Fitting a nanobody to a PqqD family protein

How do you cover a patch of greasy side chains while satisfying the polar groups that run through it? That is the problem at this site on a bacterial PqqD family protein. Its strands and a neighboring helix present leucines, isoleucine, methionine and phenylalanine, interspersed with charges and with backbone groups that need hydrogen-bond partners.

Here is the target: MYRKNPRVLETDLAHELILLDPGTGEMFSLNETGRRVWRALPADSAIALARELEAALEVDLETAERDVRALLHRLRASDLIQAE

And here is our starting binder, a nanobody of 124 residues: QVQLVESGGGMVQPGGSLRLSCAASGFVSGILFDAWVRRAPGKGPEWVSTIHVSLGTTYYADSVKGRFTISRDNAKNTLYLQMNSLKPEDTALYYCARLVFRGSGEISRPRTYWGQGTQVTVSS

Folding the sequences together gives this model.
Amino acid sequence: MYRKNPRVLETDLAHELILLDPGTGEMFSLNETGRRVWRALPADSAIALARELEAALEVDLETAERDVRALLHRLRASDLIQAE
Amino acid sequence: QVQLVESGGGMVQPGGSLRLSCAASGFVSGILFDAWVRRAPGKGPEWVSTIHVSLGTTYYADSVKGRFTISRDNAKNTLYLQMNSLKPEDTALYYCARLVFRGSGEISRPRTYWGQGTQVTVSS
């Protein structure tokens, strides 16, 4: 189970989503792929997200799952999402 | 190369007001945000407020909402923090920062430029 950290603030720009963690003051930019993953949260699993991205981005499931898992790892390492 | 210089700190009684300034010089391209961060004695950095340089969208830490106002004069390339209803817990060294996004990859961090800080002391 993956979900957004509820404290994170968002600013939607034309080509990017900006995230701000008010607990640390850190900021991050997500590109369009990252925005789609973020907007699809909460999600039961990485594979559930990968299936959603496969449909939206017309990529194969193996590629989608690998990329989603890598992105979720980076988001969690930055405390932008919570797991379990 | 970006340089930031804060001013306007000082000593004030509880309930008082101060206005901090941060003069920016140098040029950098990208998506720009300016921020205030403070460090109280014996504590780590605490984010105070952020403003999107071009759009003017503002964000505040819960501890300062309703009391502090971040703003910019874009013609002067100067960032401000109006601090009202000051409390002893607002005592800190206040830094301005410029955050620059040039965007690559699915998630990226900004380059951050810092000022030297200006002291704010709130005591009776």
């Amino acid at each position: 189970m993956y979900r957004k950290n509820p404290r994170v603030l968002e600013t939607d720009l034309a080509h990017e989503l900006i995230l701000l963690d008010p607990g640390t003051g850190e900021m991050f930019s997500l590109n369009e792929t990252g925005r789609r993953v973020w907007r699809a949260l909460p999600a039961d699993s990485a594979i559930a997200l990968a299936r959603e991205l496969e449909a939206a981005l017309e990529v194969d499931l193996e590629t989608a799952e690998r990329d989603v898992r890598a992105l979720l790892h980076r988001l969690r390492a930055s405390d932008l999402i919570q797991a379990e | 190369q970006v340089q930031l210089v804060e001013s306007g700190g000082g000593m004030v009684q509880p309930g008082g007001s101060l206005r901090l300034s941060c003069a920016a010089s140098g040029f950098v391209s990208g998506i720009l945000f300016d921020a205030w961060v403070r460090r109280a004695p014996g504590k780590g950095p605490e984010w105070v407020s952020t403003i999107h340089v071009s759009l003017g969208t503002t964000y505040y830490a819960d501890s300062v909402k309703g009391r502090f106002t971040i703003s910019r004069d874009n013609a002067k390339n100067t960032l401000y923090l109006q601090m009202n209803s000051l409390k002893p817990e607002d005592t800190a060294l206040y830094y301005c920062a410029r955050l620059v996004f040039r965007g690559s990859g699915e998630i990226s961090r900004p380059r951050t430029y810092w000022g030297q800080g200006t002291q704010v002391t709130v005591s009776s």

All structures and outcomes here are computed rather than measured, with each replacement judged by how a model rates the predicted interface. Numbering runs sequentially along each chain and follows no antibody scheme. Every step starts from the best design so far.

Step 1. We begin in the binder's CDR3 loop with G105D/E106A, which comes out ahead in the prediction. Alanine gives up the glutamate's salt bridge to target R74 and its contact with target T33, but still touches target L71. Both positions keep their backbone hydrogen bonds to target N31, and binder S104 adds another. The backbone may matter more here than the salt bridge, though we cannot credit either replacement alone. Both are carried forward.

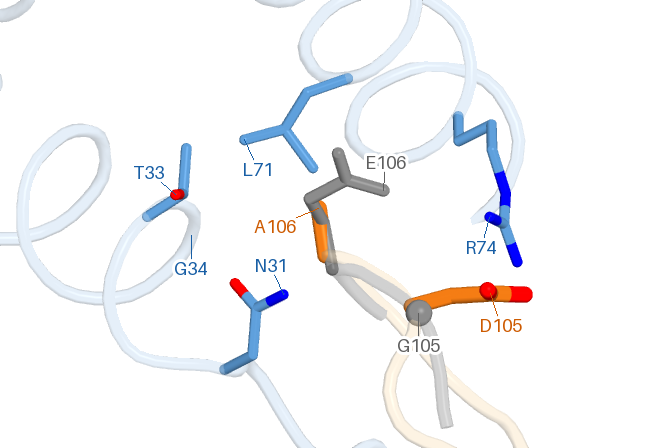
G105D/E106A near target N31, T33, L71 and R74, with old side chains in gray, new ones in orange and target residues in blue. These views use one predicted model apiece and draw its polar contacts as dashes; a bond that most other predictions lack is treated as absent in the text.

Step 2. T57I, in CDR2, is a predicted gain. Threonine only grazes target T11, and so does isoleucine. The side chain stays branched and becomes more hydrophobic, but the contacts do not explain the improvement. We keep I57.

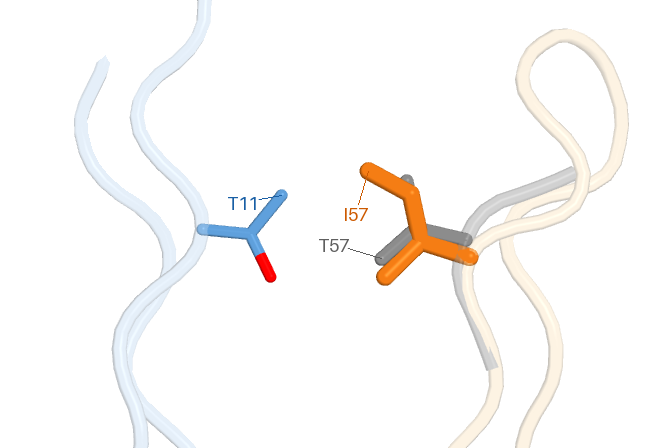
T57I beside target T11.

Step 3. R109L, in CDR3, comes out behind in the prediction. Arginine does two jobs, lying against target F28 and forming a salt bridge with target E26. Leucine manages only the first, so the missing charge pair is the likely cost. R109 stays.

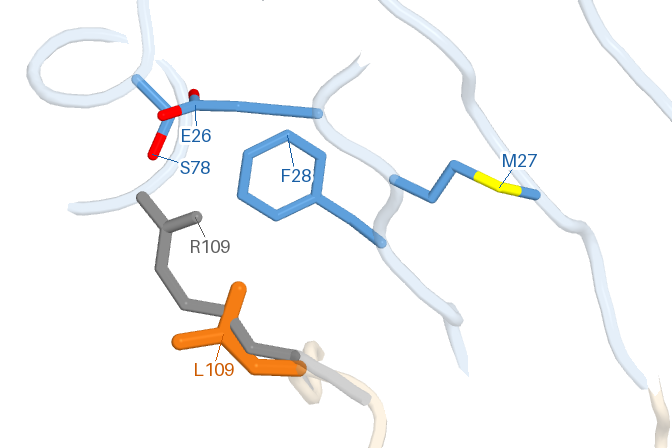
R109L with target E26, M27, F28 and S78.

Step 4. I57V/F101H brings a large predicted loss, and the model can no longer place the binder with confidence. Binder I57 sits at the fringe, whereas F101, in CDR3, rests on target I18, M27, F28 and S29. A polar histidine plausibly suits that largely greasy surface poorly, although we cannot separate its effect from the valine's. Neither is kept.

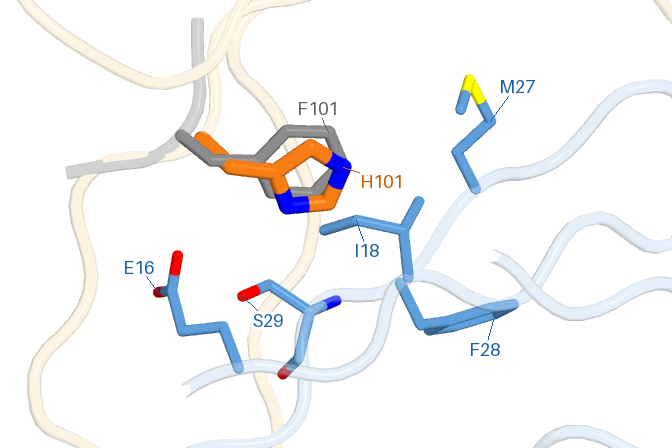
F101H with target E16, I18, M27, F28 and S29.

Step 5. D105F/R109H, both in CDR3, is predicted to be very harmful. Histidine stays against target F28 but lacks the salt bridge to target E26, much as leucine does. Phenylalanine preserves the backbone hydrogen bond to target N31 while swapping a charge for a bulky ring. Either replacement could contribute, and we drop both.

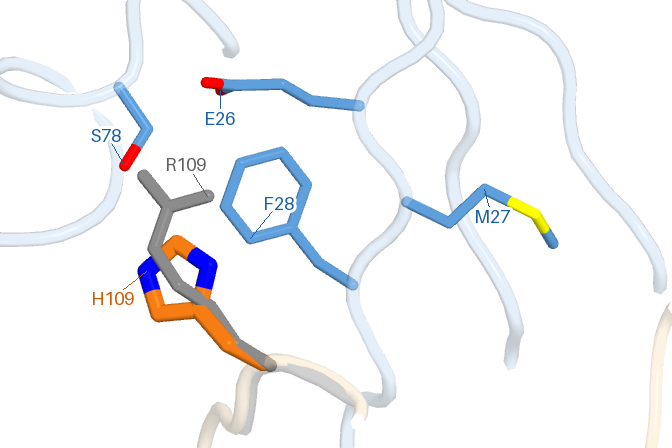
R109H near target E26, M27, F28 and S78.

Step 6. F101W is a predicted loss. Tryptophan reaches the same target residues as phenylalanine, I18, M27, F28 and S29, so the contacts offer no clear explanation. Perhaps the larger ring system fits this surface less comfortably.

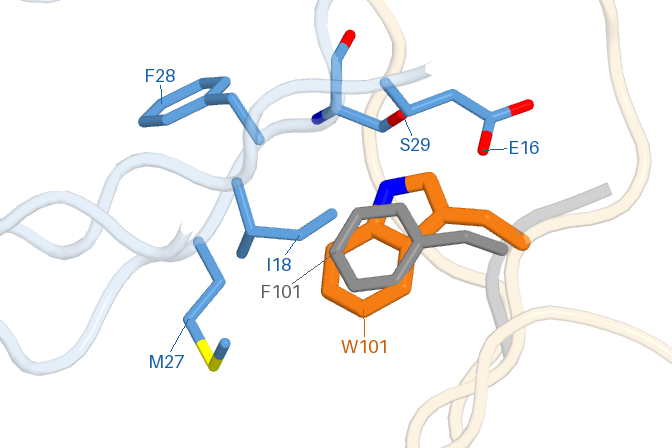
F101W against target I18, M27, F28 and S29.

Step 7. With F101M, the design falls behind in the prediction. Methionine still meets target M27, F28 and S29 but misses I18, and binder T50 loses touch with target M27. Hydrophobic character alone seems insufficient, and the size and flat shape of phenylalanine probably count too. We retain F101.

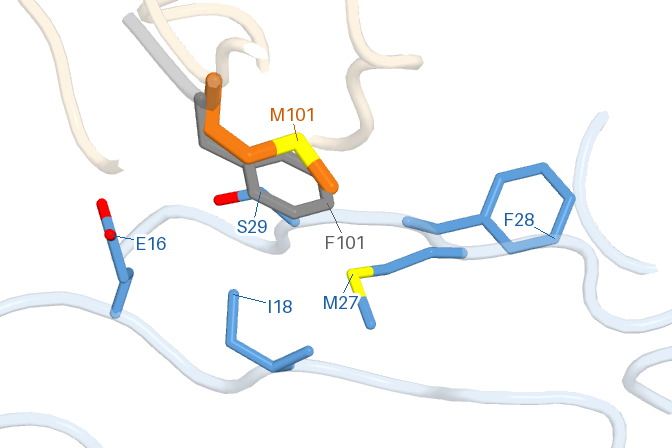
F101M with target I18, M27, F28 and S29.

Step 8. H52I/D105N is predicted to be harmful. In CDR2, position 52 shifts its contact from target L13 to T11. Asparagine at 105 keeps the backbone hydrogen bond to target N31 but removes a negative charge. Binder T50 also loses target L20, which it touches in the best design so far. We cannot apportion the loss, and the pair is set aside.

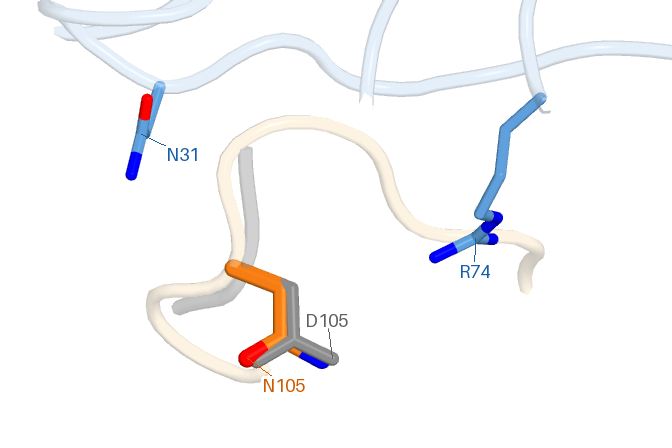
D105N with target N31 and R74.

Step 9. I107E/P110I, in CDR3, comes out far behind in the prediction, with no reliable arrangement of the complex. Binder I107 normally nestles among target F28, L30, L71, R74 and L75, where strand meets helix. Burying a carboxylate there is probably costly, even with an arginine nearby. Binder P110 only brushes target M27, but replacing it could alter the loop's shape. Both original residues stay.

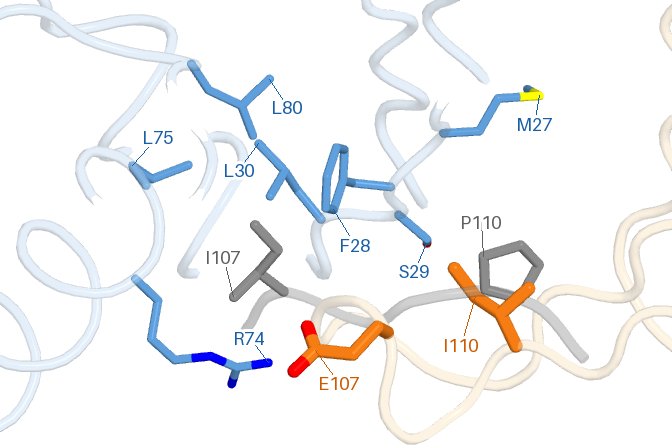
I107E/P110I laid onto the earlier design's pose, with target M27, F28, L30, R74 and L75.

Step 10. I57N gives a predicted loss. The glancing contact with target T11 disappears, and binder T50 again parts from target L20. Isoleucine now leads both threonine and asparagine, which suggests that this edge position prefers a hydrophobic side chain, despite how little it touches.

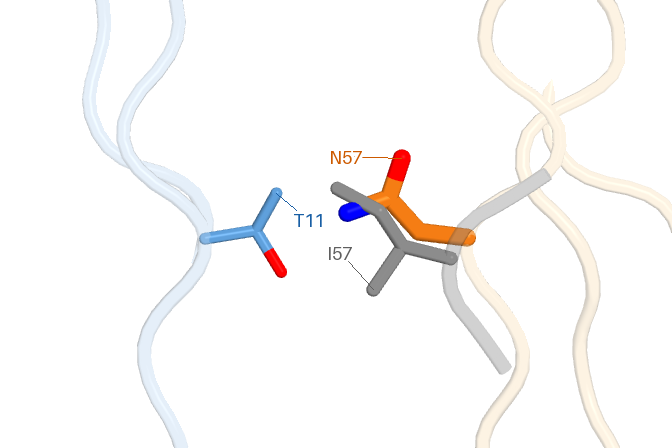
I57N and target T11.

Step 11. T50E, in CDR2, is a large predicted loss. Threonine sits against target L20 and M27, and glutamate holds on to M27 alone. The disturbance spreads, with binder Y59 losing its contact with target L9 and binder F101 its contact with target I18. A longer, charged side chain on this hydrophobic face appears to unsettle its neighbors, and T50 stays.

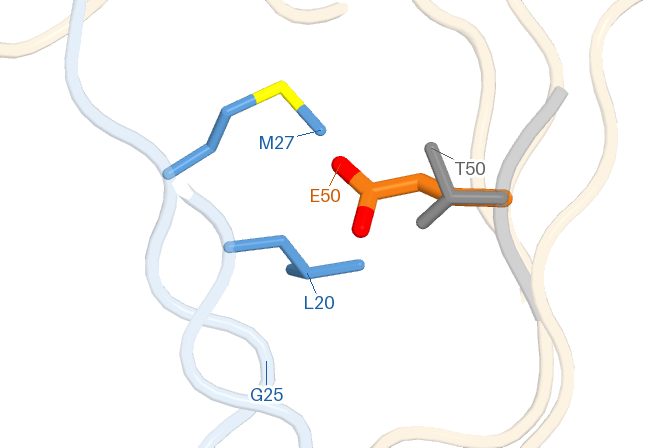
T50E with target L20, G25 and M27.

Step 12. I31W, in CDR1, comes out behind in the prediction. Isoleucine leans on target L13 and E16, whereas tryptophan finds no lasting partner. Binder T50 loses target L20, and binder F101 loses target I18. A new salt bridge from binder D105 to target R74 apparently cannot make up for that packing, so the isoleucine remains.

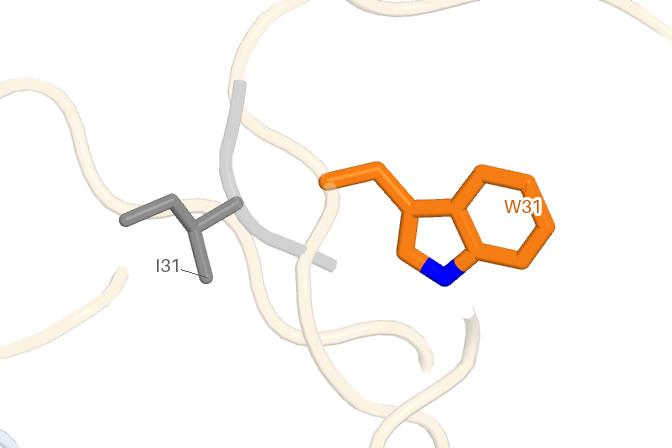
I31W with the old binder laid onto the new pose and no target residue near enough to draw.

Step 13. I107D/R109K is predicted to be very harmful, leaving the binder's position uncertain. Lysine preserves the positive charge that pairs with target E26, though with a different geometry. Aspartate puts an acid where isoleucine meets the target's hydrophobic cluster. That echoes step 9 and makes position 107 the likelier cause, but neither step changes it alone. We discard the pair.

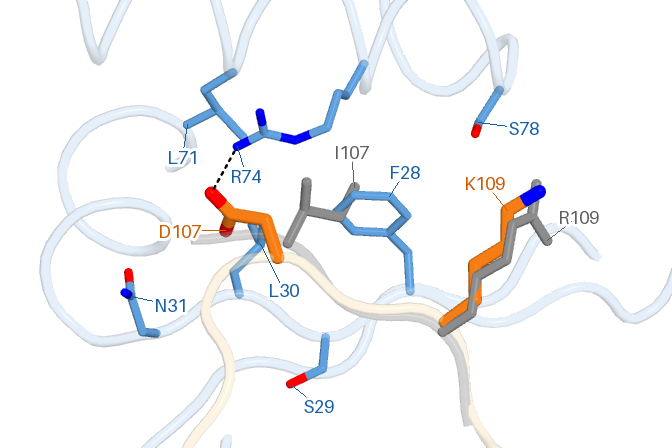
I107D/R109K with target F28, L30, L71 and R74.

Step 14. With F33R/S108D we see a large predicted loss, and the model settles on no convincing complex. Binder F33, in CDR1, ordinarily covers target I18 and M27, an unpromising place for arginine's charge. Binder S108, in CDR3, pairs backbone to backbone with target S29, and aspartate might disturb that alignment. Either could be responsible, and neither goes forward.

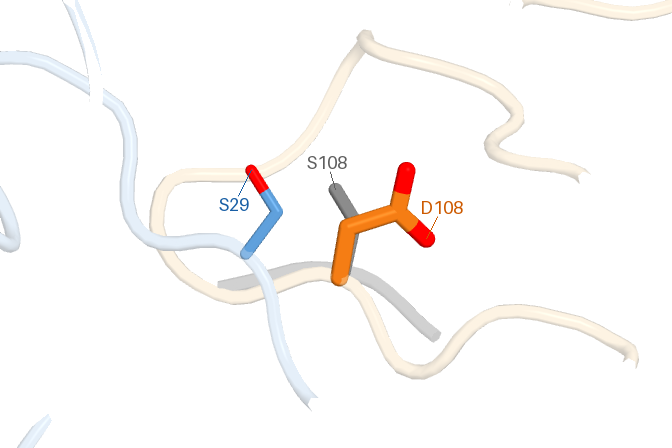
S108D beside target S29.

Step 15. S104R/S108P, in CDR3, falls far behind in the prediction, with no dependable placement of the binder. Both serines use their backbones, 104 bonding to target N31 and 108 to target S29. Proline has no amide hydrogen and restricts the chain's angles, so it could well break the pairing with S29. The best design so far is unchanged.

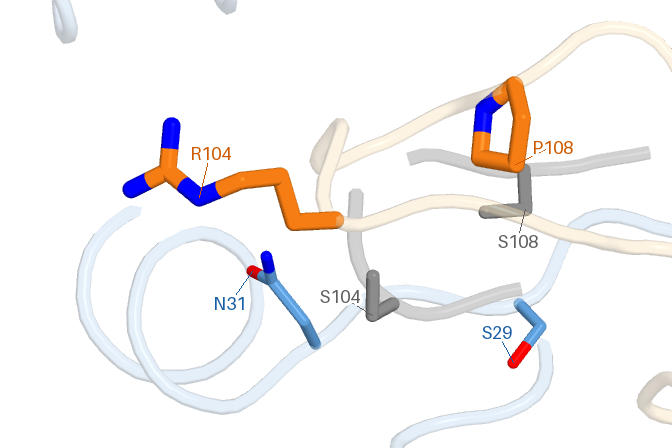
S104R/S108P with target S29 and N31.

Step 16. H52L/S104R comes out ahead in the prediction. Where histidine rests on target L13, leucine only skims target T11 and L13, and arginine keeps the backbone hydrogen bond to target N31. These contacts do not explain the gain or tell us which replacement supplies it. Since arginine is accommodated here, proline becomes the stronger suspect in step 15. We keep both replacements.

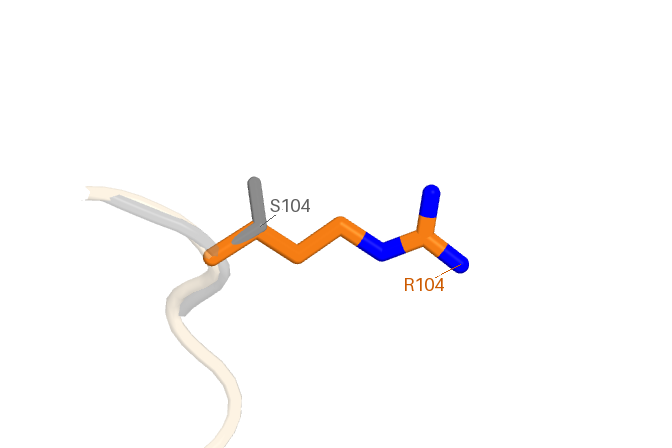
S104R, with no target residue close enough to be drawn.

The best design overall carries H52L/T57I/S104R/G105D/E106A. It comes out far ahead of the start in the prediction, and its interface is modelled with confidence.

Here is its sequence: QVQLVESGGGMVQPGGSLRLSCAASGFVSGILFDAWVRRAPGKGPEWVSTILVSLGITYYADSVKGRFTISRDNAKNTLYLQMNSLKPEDTALYYCARLVFRGRDAISRPRTYWGQGTQVTVSS

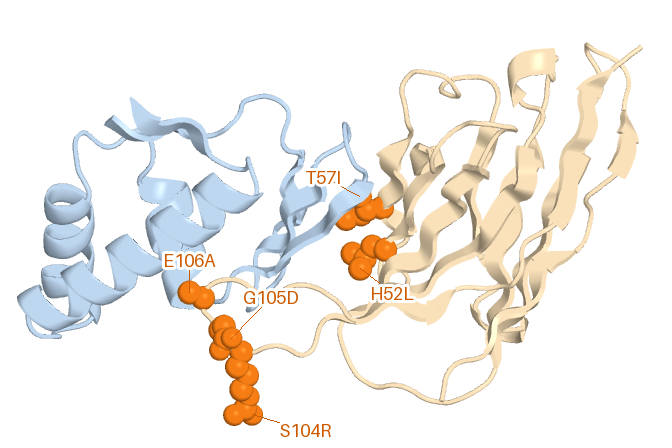
The whole final complex, with the target in pale blue, the binder in pale orange and side chains that differ from the start as orange spheres.

So what does this target want? The predictions favor well-fitted, uncharged cover for its greasy surface. That means binder phenylalanine at 101, ahead of tryptophan or methionine, a compact threonine at 50, and isoleucine ahead of tryptophan at 31. The favored design also seats I107 between the target's strand and helix, and F33 over target I18 and M27, though both are varied only in pairs. Binder W47, Y59 and L99 extend the cover but remain untested.

Among the polar contacts, the predictions favor binder arginine at 109, opposite target E26, and a CDR3 backbone that can bond to target N31 from positions 104 to 106 and to target S29 from 108. At the fringe they prefer isoleucine at 57, while binder L52, R104, D105 and A106 are supported only in their pairs. They argue against glutamate at 50 and against giving up the salt bridge at 109 and, less directly, against charge at 33 or 107, histidine at 101 and proline at 108.